# Side-chain substitutions in a minibinder for a YgjP-like metallopeptidase domain

A phenylalanine at the end of a short helix, flanked by isoleucine, leucine and proline, gave the target site its distinctive greasy character. The target was a YgjP-like metallopeptidase domain-containing protein from the Parcubacteria group, and the starting design was a 68-residue minibinder with two helices. All structures and binding outcomes were computed, and none was measured.

Target sequence: MWFVRGKKKVARRQSRRAPARDAHYAEYKEHAREIITARVAYWNQTYQFSYGRIAIKNQRRCWGSCSEKQNLNFNYKIIFLPEALMDYVVVHELCHLAELNHSKHFWAEVAKSFPEYKEHARHLERITHVPARGFPSSVVATQEILA

Starting binder sequence: MSELEKELKETRKLLKGMVENMKKYIDFLDELAKKNNPSEKKKRGLESFKKEQEKYSKLYDKLDKFLQ

Computed backbone of the complex, before any changes:
């Protein structure tokens, strides 16, 4: 669901973001770029893939994607995830440089870094969707319960 | 009751990981700032990130105490 290929691509132009959501993205976009760029370089030492641009996005339902032009797209909110999940997203998109679909070959590449990739993928799905303000809905619910 | 407690324990684990990772990247960004003379906008964004990490750290402590 949260990767482009995990759900059918839908042509949407109507979805507009609330001002608070855009402000949060604008506030953290450049820091996210610095962090994510460093993590891509770190993990790509294993894979040595060539890639185009790294783009920082604020998509509602997508943690990351890889275009056919070899551009790597990352939701800025991955910097708020636990390290294993953030790095899993980074590796997932890097491995799309070798295989655009989720074939056995794709998962073999992912498994070089994350043998337990199924656990990470399942965990990201339980978060359900990319939060509007960078916080998982369970965290927001917990704040209300403990208030 | 069992379902709520299970969900809160999962959230505690998630919060712990979030807080730890954010601290790691605060340290990284602080080091980068020492080398690169950041703009005022970048300085403010880093301070906001520190405050946000502190907020979740406090929430983690509260949740951890509640689950004891």
């Amino acid at each position: 669901m949260w990767f482009v290929r995990g759900k059918k691509k839908v042509a949407r132009r109507q979805s507009r973001r609330a001002p608070a959501r855009d402000a949060h993205y604008a506030e953290y976009k450049e820091h996210a770029r610095e962090i994510i760029t460093a993590r891509v370089a770190y993990w790509n030492q294993t894979y040595q893939f060539s890639y185009g641009r790294i783009a920082i996005k604020n998509q509602r339902r997508c943690w990351g994607s890889c275009s056919e032009k070899q551009n790597l797209n990352f939701n800025y909110k991955i910097i708020f995830l636990p390290e294993a999940l953030m790095d899993y997203v980074v590796v997932h998109e890097l491995c799309h440089l070798a295989e655009l679909n989720h074939s056995k070959h794709f998962w073999a590449e992912v498994a070089k870094s994350f043998p337990e990739y199924k656990e990470h993928a399942r965990h990201l799905e339980r978060i359900t969707h990319v939060p509007a303000r960078g916080f998982p809905s369970s965290v927001v619910a917990t704040q209300e319960i403990l208030a | 009751m069992s379902e709520l407690e299970k969900e809160l324990k999962e959230t505690r684990k998630l919060l712990k990981g979030m807080v730890e990772n954010m601290k790691k990247y605060i340290d990284f960004l602080d080091e980068l700032a020492k080398k690169n003379n950041p703009s005022e906008k970048k300085k403010r964004g880093l301070e906001s990130f520190k405050k946000e990490q502190e907020k979740y750290s406090k929430l983690y402590d509260k949740l951890d105490k509640f689950l004891q």

Each variant carried one mutation in the binder and was compared with the parent sequence, meaning the best design up to that point.

## Leu32Phe

With Leu32Phe, the variant was predicted to bind less well than the parent sequence. Both side chains lay against target Glu34 from the first helix, so the ring found no new partner, while binder Lys42 lost its side-chain contact with target His31. The added bulk may have disturbed this region.

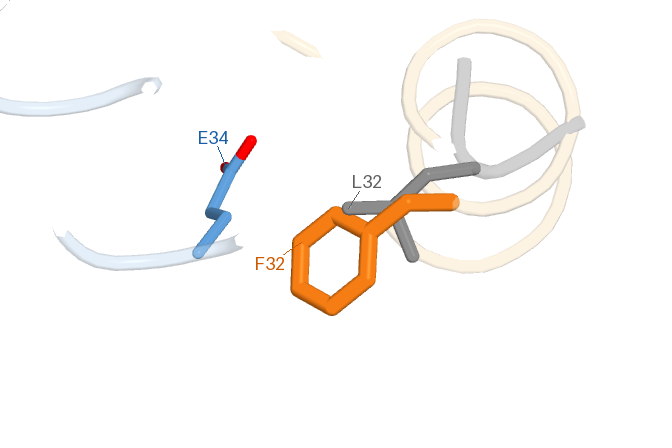
Leu32Phe beside target Glu34, with the old side chain in gray, the new one in orange and target residues in blue. These views use one predicted model apiece and draw its polar contacts as dashes; the description keeps to bonds found in a majority of the models.

## Leu14Glu

For Leu14Glu, the predicted consequence was weaker binding. The first-helix leucine had rested on target Pro82 and Pro136, whereas glutamate formed hydrogen bonds with target His123 and Ser138. These apparently did not repay the loss of nonpolar contact with the proline rings.

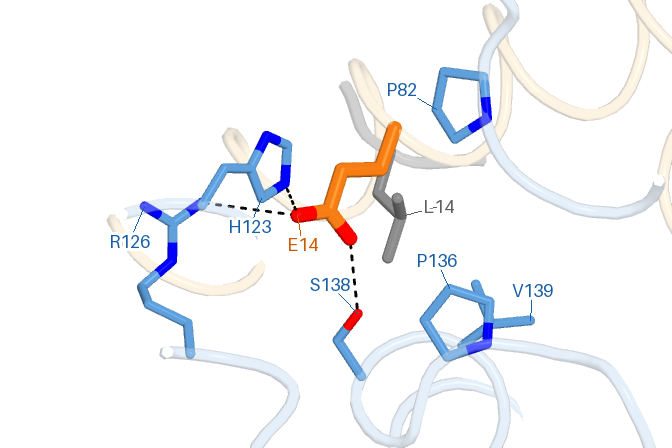
Leu14Glu with target Pro82, His123, Pro136 and Ser138.

## Met18Trp

Met18Trp was expected to weaken binding greatly. From the first helix, methionine had reached target Leu81, Pro82, Pro136 and Val139. Tryptophan met target Phe80 and Phe135 instead, and binder Leu14 lost target Pro82. The rigid ring probably could not follow the contours that a flexible chain had fitted.

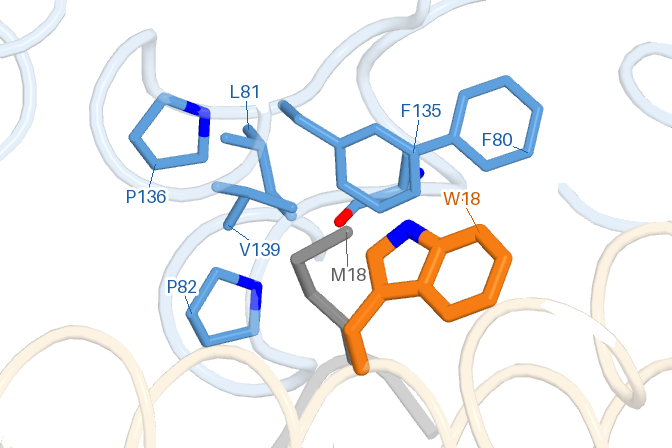
Met18Trp with target Phe80, Leu81, Pro82, Phe135, Pro136 and Val139.

## Leu14Ala

Given Leu14Ala, the binder fell far behind the parent sequence in predicted binding. Alanine only grazed target Pro82 and no longer reached target Pro136. Like glutamate, it left the prolines poorly covered, but it offered no side-chain hydrogen bonds in exchange, which may explain the larger penalty.

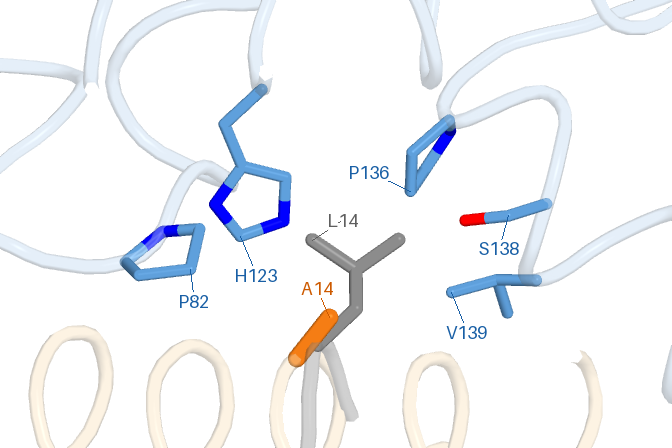
Leu14Ala with target Pro82 and Pro136.

## Lys24Ile

In the case of Lys24Ile, predicted binding held about steady. The first-helix lysine had formed a salt bridge with target Glu83, which isoleucine scarcely brushed. The ion pair thus seemed dispensable, as is common where water competes for charged groups.

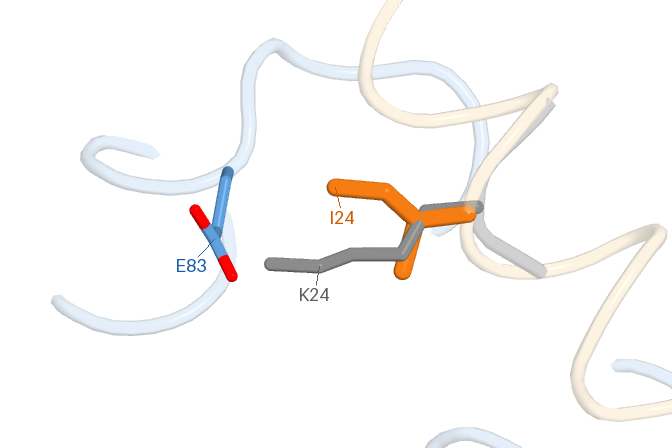
Lys24Ile beside target Glu83.

## Asn21Lys

The prediction for Asn21Lys was a severe loss of binding. Asparagine, in the first helix, had hydrogen-bonded to the backbone of target Leu81 while touching target Pro82 and Glu83. The variant could not be placed reliably on the target, so its contacts were unknown. A long, charged chain was plausibly a poor substitute for a short amide so near the backbone.

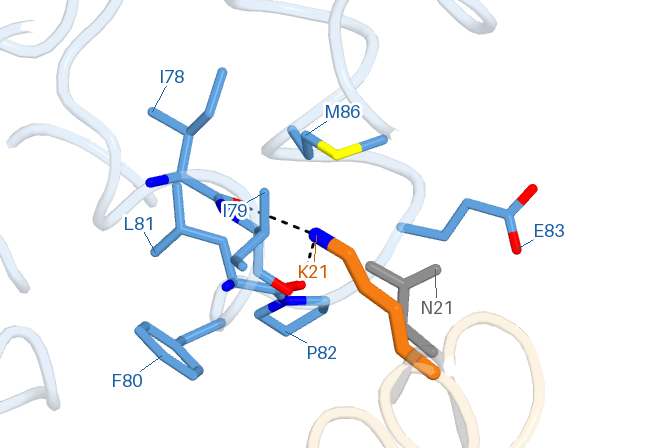
Asn21Lys with target Leu81, Pro82 and Glu83.

## Lys41Glu

With Lys41Glu, the variant roughly matched the parent sequence in predicted binding. Either residue at this second-helix position made only glancing contact with target Ala26, which probably explained why reversing the charge mattered so little.

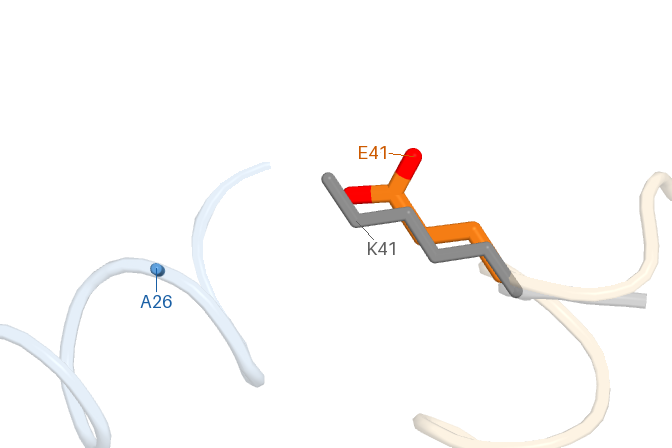
Lys41Glu near target Ala26.

## Phe66Tyr

For Phe66Tyr, the computed result was improved binding, and the variant became the parent sequence. Near the end of the second helix, both rings lay against target Leu146. A hydroxyl can suit a partly exposed ring, but the contacts did not explain the gain.

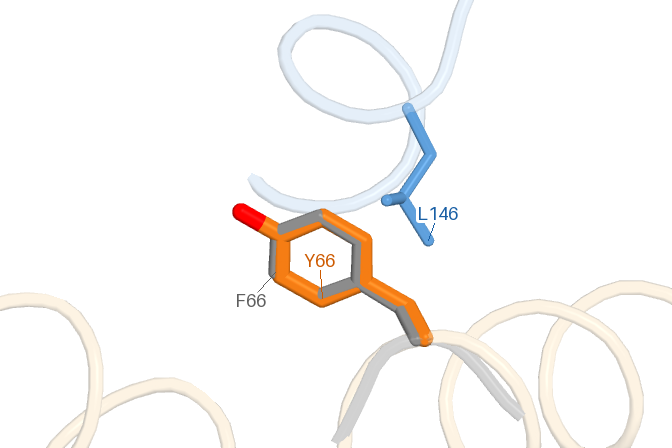
Phe66Tyr beside target Leu146.

## Met18Leu

Met18Leu was expected to weaken binding sharply. Methionine had touched target Leu81, Pro82, Phe135, Pro136 and Val139, whereas leucine met only target Phe80, and binder Thr11 also lost target Val139. Taken with the tryptophan variant, this suggested that hydrophobicity was insufficient without methionine's slender, unbranched shape.

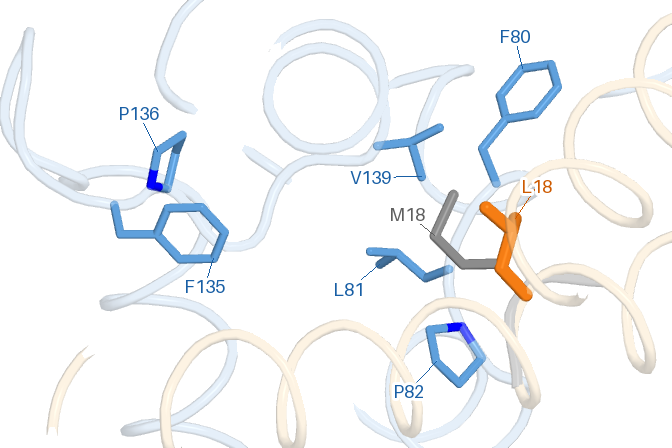
Met18Leu with target Phe80, Leu81, Pro82, Phe135, Pro136 and Val139.

## Gly17Ser

Gly17Ser left the parent sequence as much the better predicted binder. Glycine in the first helix had skimmed target Leu81, Pro82 and Glu83. Serine pressed against target Pro82, while binder Asn21 lost that proline and binder Tyr25 lost a hydrogen bond to target Arg39. Even a small side chain seemed to hinder the helix's close approach.

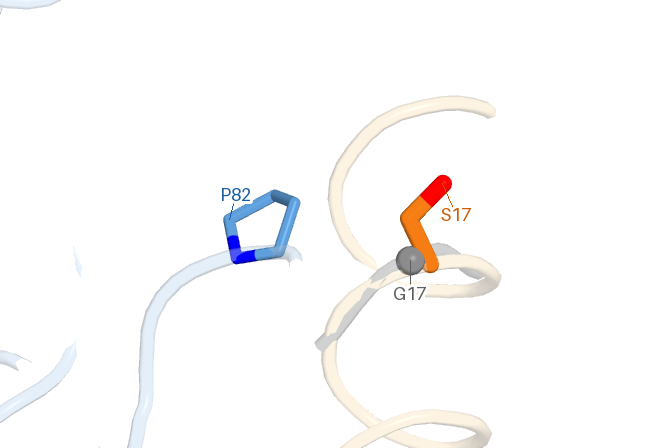
Gly17Ser beside target Pro82.

## Leu15Tyr

The modelled consequence of Leu15Tyr was far weaker binding. Leucine had contacted target Val139 from the first helix, but tyrosine kept no consistent partner, and binder Met18 lost target Pro136 and Val139. Although binder Leu14 gained target Ile127, the larger ring appeared to unsettle the surrounding nonpolar cluster.

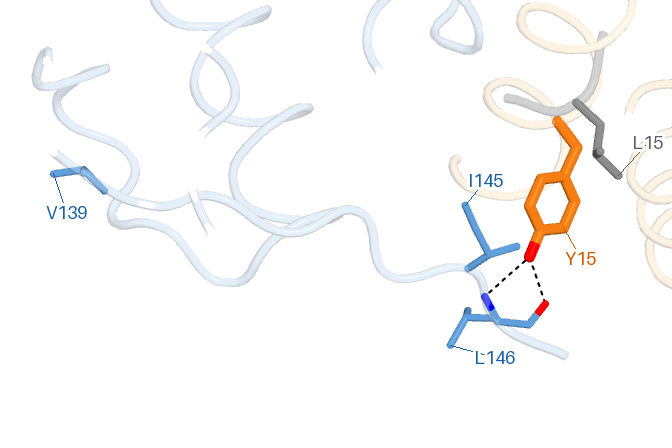
Leu15Tyr with target Val139, Ile145 and Leu146.

## Glu52Met

Glu52Met was predicted to strengthen binding and was carried forward alongside Phe66Tyr. The second-helix glutamate had hydrogen-bonded to target His24 and touched target Phe135. Methionine gave up that bond but lay against target Tyr28, Phe80 and Phe135, and binder Ser48 gained a hydrogen bond to target Tyr28. These aromatic rings probably suited a pliable, sulfur-containing chain better than a carboxylate, which is costly to bury.

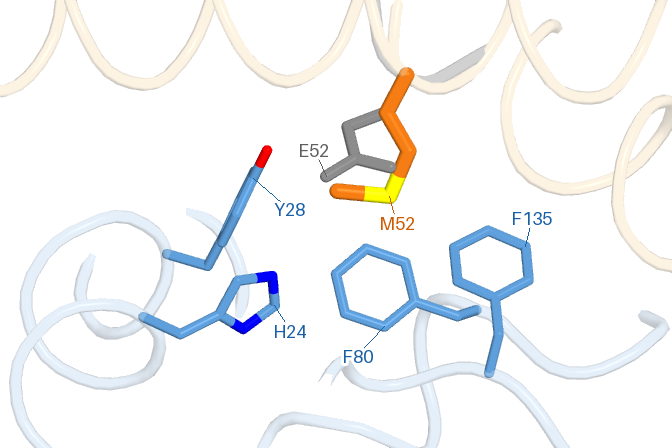
Glu52Met with target His24, Tyr28, Phe80 and Phe135.

## Phe49Asn

With Phe49Asn, the binder was predicted to be far inferior to the parent sequence. Phenylalanine had extended from the second helix to target Tyr28, Ile79 and Phe80. No trustworthy arrangement of the complex emerged with asparagine, presumably because a small polar residue could not fill this largely hydrophobic space.

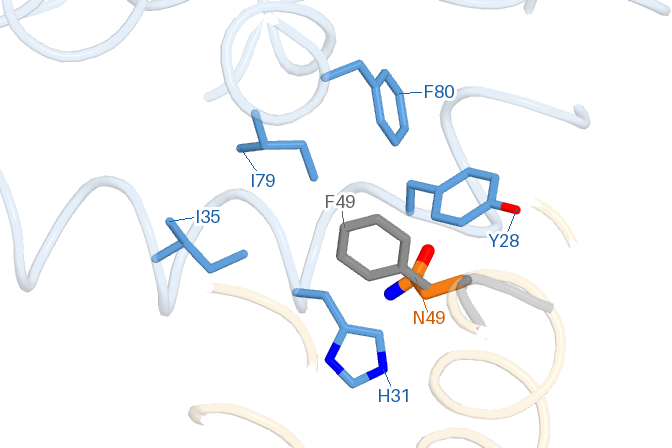
Phe49Asn, laid onto the parent sequence's pose, with target Tyr28, Ile79 and Phe80.

## Ser48His

For Ser48His, computed binding was essentially unchanged. In the second helix, histidine kept serine's hydrogen bond to target Glu27 and the backbone hydrogen bond to target Tyr28, but lost the other contacts with that tyrosine. Binder Leu8 also gained target Thr142. The retained polar contacts may have been sufficient.

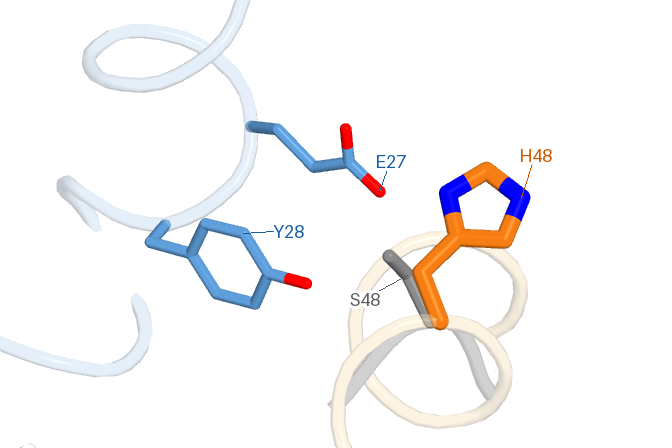
Ser48His with target Glu27 and Tyr28.

## Leu29Met

The expectation for Leu29Met was much weaker binding. The first-helix leucine had nestled against target His31, Glu34 and Ile35, whereas methionine made only faint contact with the histidine. Neighbouring binder Phe28 lost target Ile35 and Ala38, suggesting that leucine's branched shape had helped to seat this part of the helix.

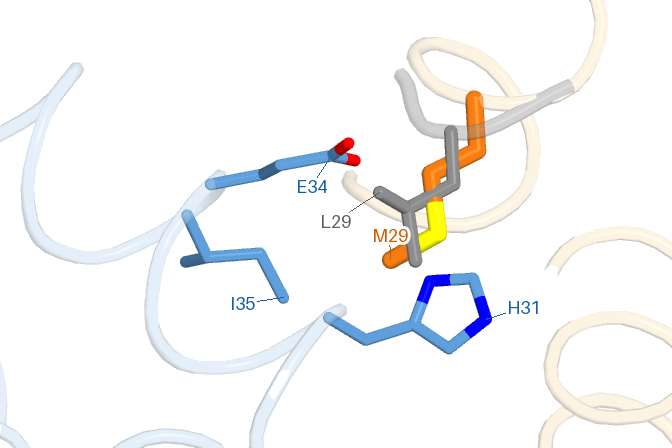
Leu29Met with target His31, Glu34 and Ile35.

## Phe49Tyr

With Phe49Tyr, the variant outperformed the parent sequence in predicted binding and replaced it. Tyrosine kept the ring contacts with target Tyr28, Ile79 and Phe80, reached target Ile35, and hydrogen-bonded to the backbone of target Ile79. Binder Asn21 lost its own bond to that backbone, binder Met18 lost target Val139, and binder Met52 lost target Tyr28. Unlike asparagine, tyrosine supplied a polar group while still filling the space, which probably outweighed these losses.

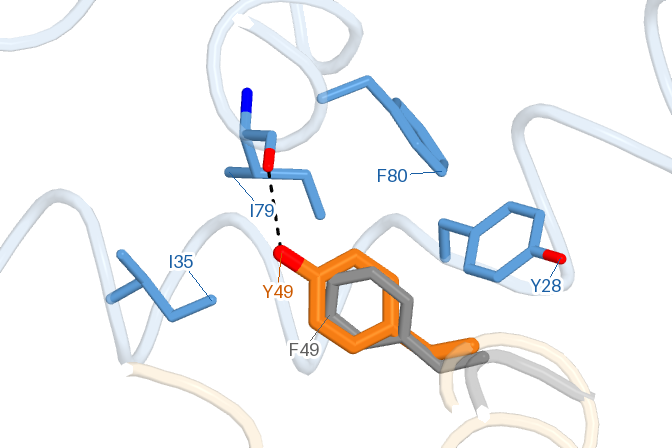
Phe49Tyr with target Tyr28, Ile35, Ile79 and Phe80.

## Phe28Ile

In the case of Phe28Ile, predicted binding worsened. From the first helix, phenylalanine had covered target Glu34, Ile35 and Ala38, but isoleucine made no lasting contact, and binder Lys24, Tyr25 and Leu29 each lost some hold on the target. The shorter side chain apparently lacked the reach of the ring.

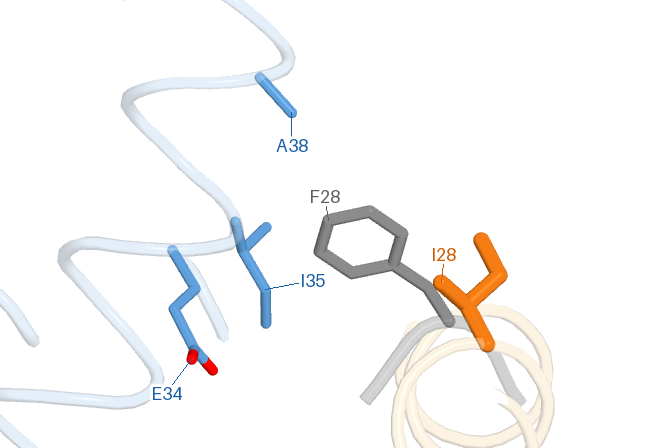
Phe28Ile with target Glu34, Ile35 and Ala38.

## Gly17Lys

Gly17Lys was expected to weaken binding severely. Where glycine had only skimmed the surface, lysine bore against target Pro82, as serine had. Farther away, binder Tyr56 gained target Phe135 and binder Lys62 lost target Leu146. That such different side chains both fared poorly pointed to a lack of room.

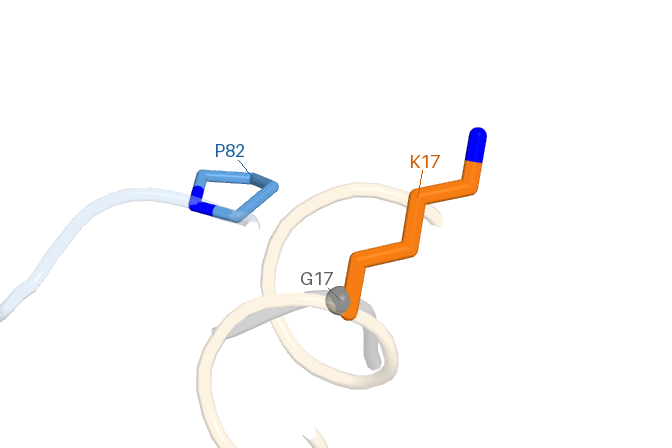
Gly17Lys beside target Pro82.

## The resulting design and the preferences of the target

The best design combined Phe66Tyr, Glu52Met and Phe49Tyr. It had a confidently modelled interface and was predicted to bind far better than the starting design.

Final binder sequence: MSELEKELKETRKLLKGMVENMKKYIDFLDELAKKNNPSEKKKRGLESYKKMQEKYSKLYDKLDKYLQ

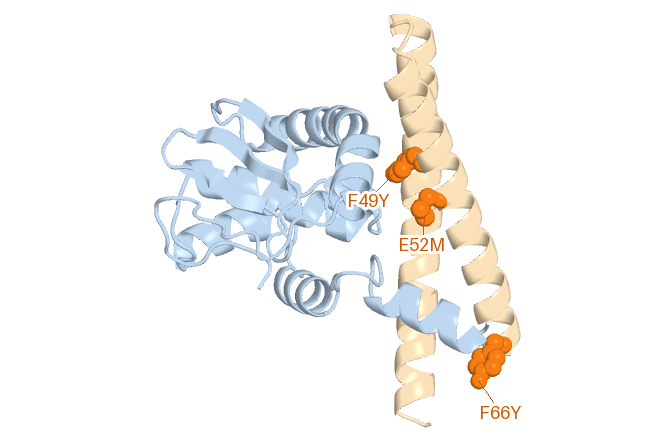
The final complex, with the target in pale blue, the binder in pale orange and the side chains that differ from the start as orange spheres.

On the binder's first helix, the predictions favored closely fitted nonpolar side chains: Leu14 and Met18 against target Pro82 and Pro136, Leu15 against target Val139, and Phe28 and Leu29 against target Glu34 and Ile35. They also favored keeping binder Gly17, with no side chain to crowd target Pro82, and binder Asn21, with its hydrogen bond to the backbone of target Leu81.

On the second helix, they favored an aromatic ring at binder position 49, preferably a tyrosine bonded to the backbone of target Ile79, together with methionine rather than glutamate at 52 beside target Phe80, and tyrosine at 66 against target Leu146. Binder positions 24, 41 and 48 tolerated the single substitutions tried.

The predictions argued against adding bulk at binder positions 15, 17, 18 and 32, shortening the side chain at 14, 28 or 49, and introducing charge at 14 or 21. Even exchanging leucine and methionine was costly at 18 and 29, so the modelled site appeared to demand a particular shape as well as hydrophobicity.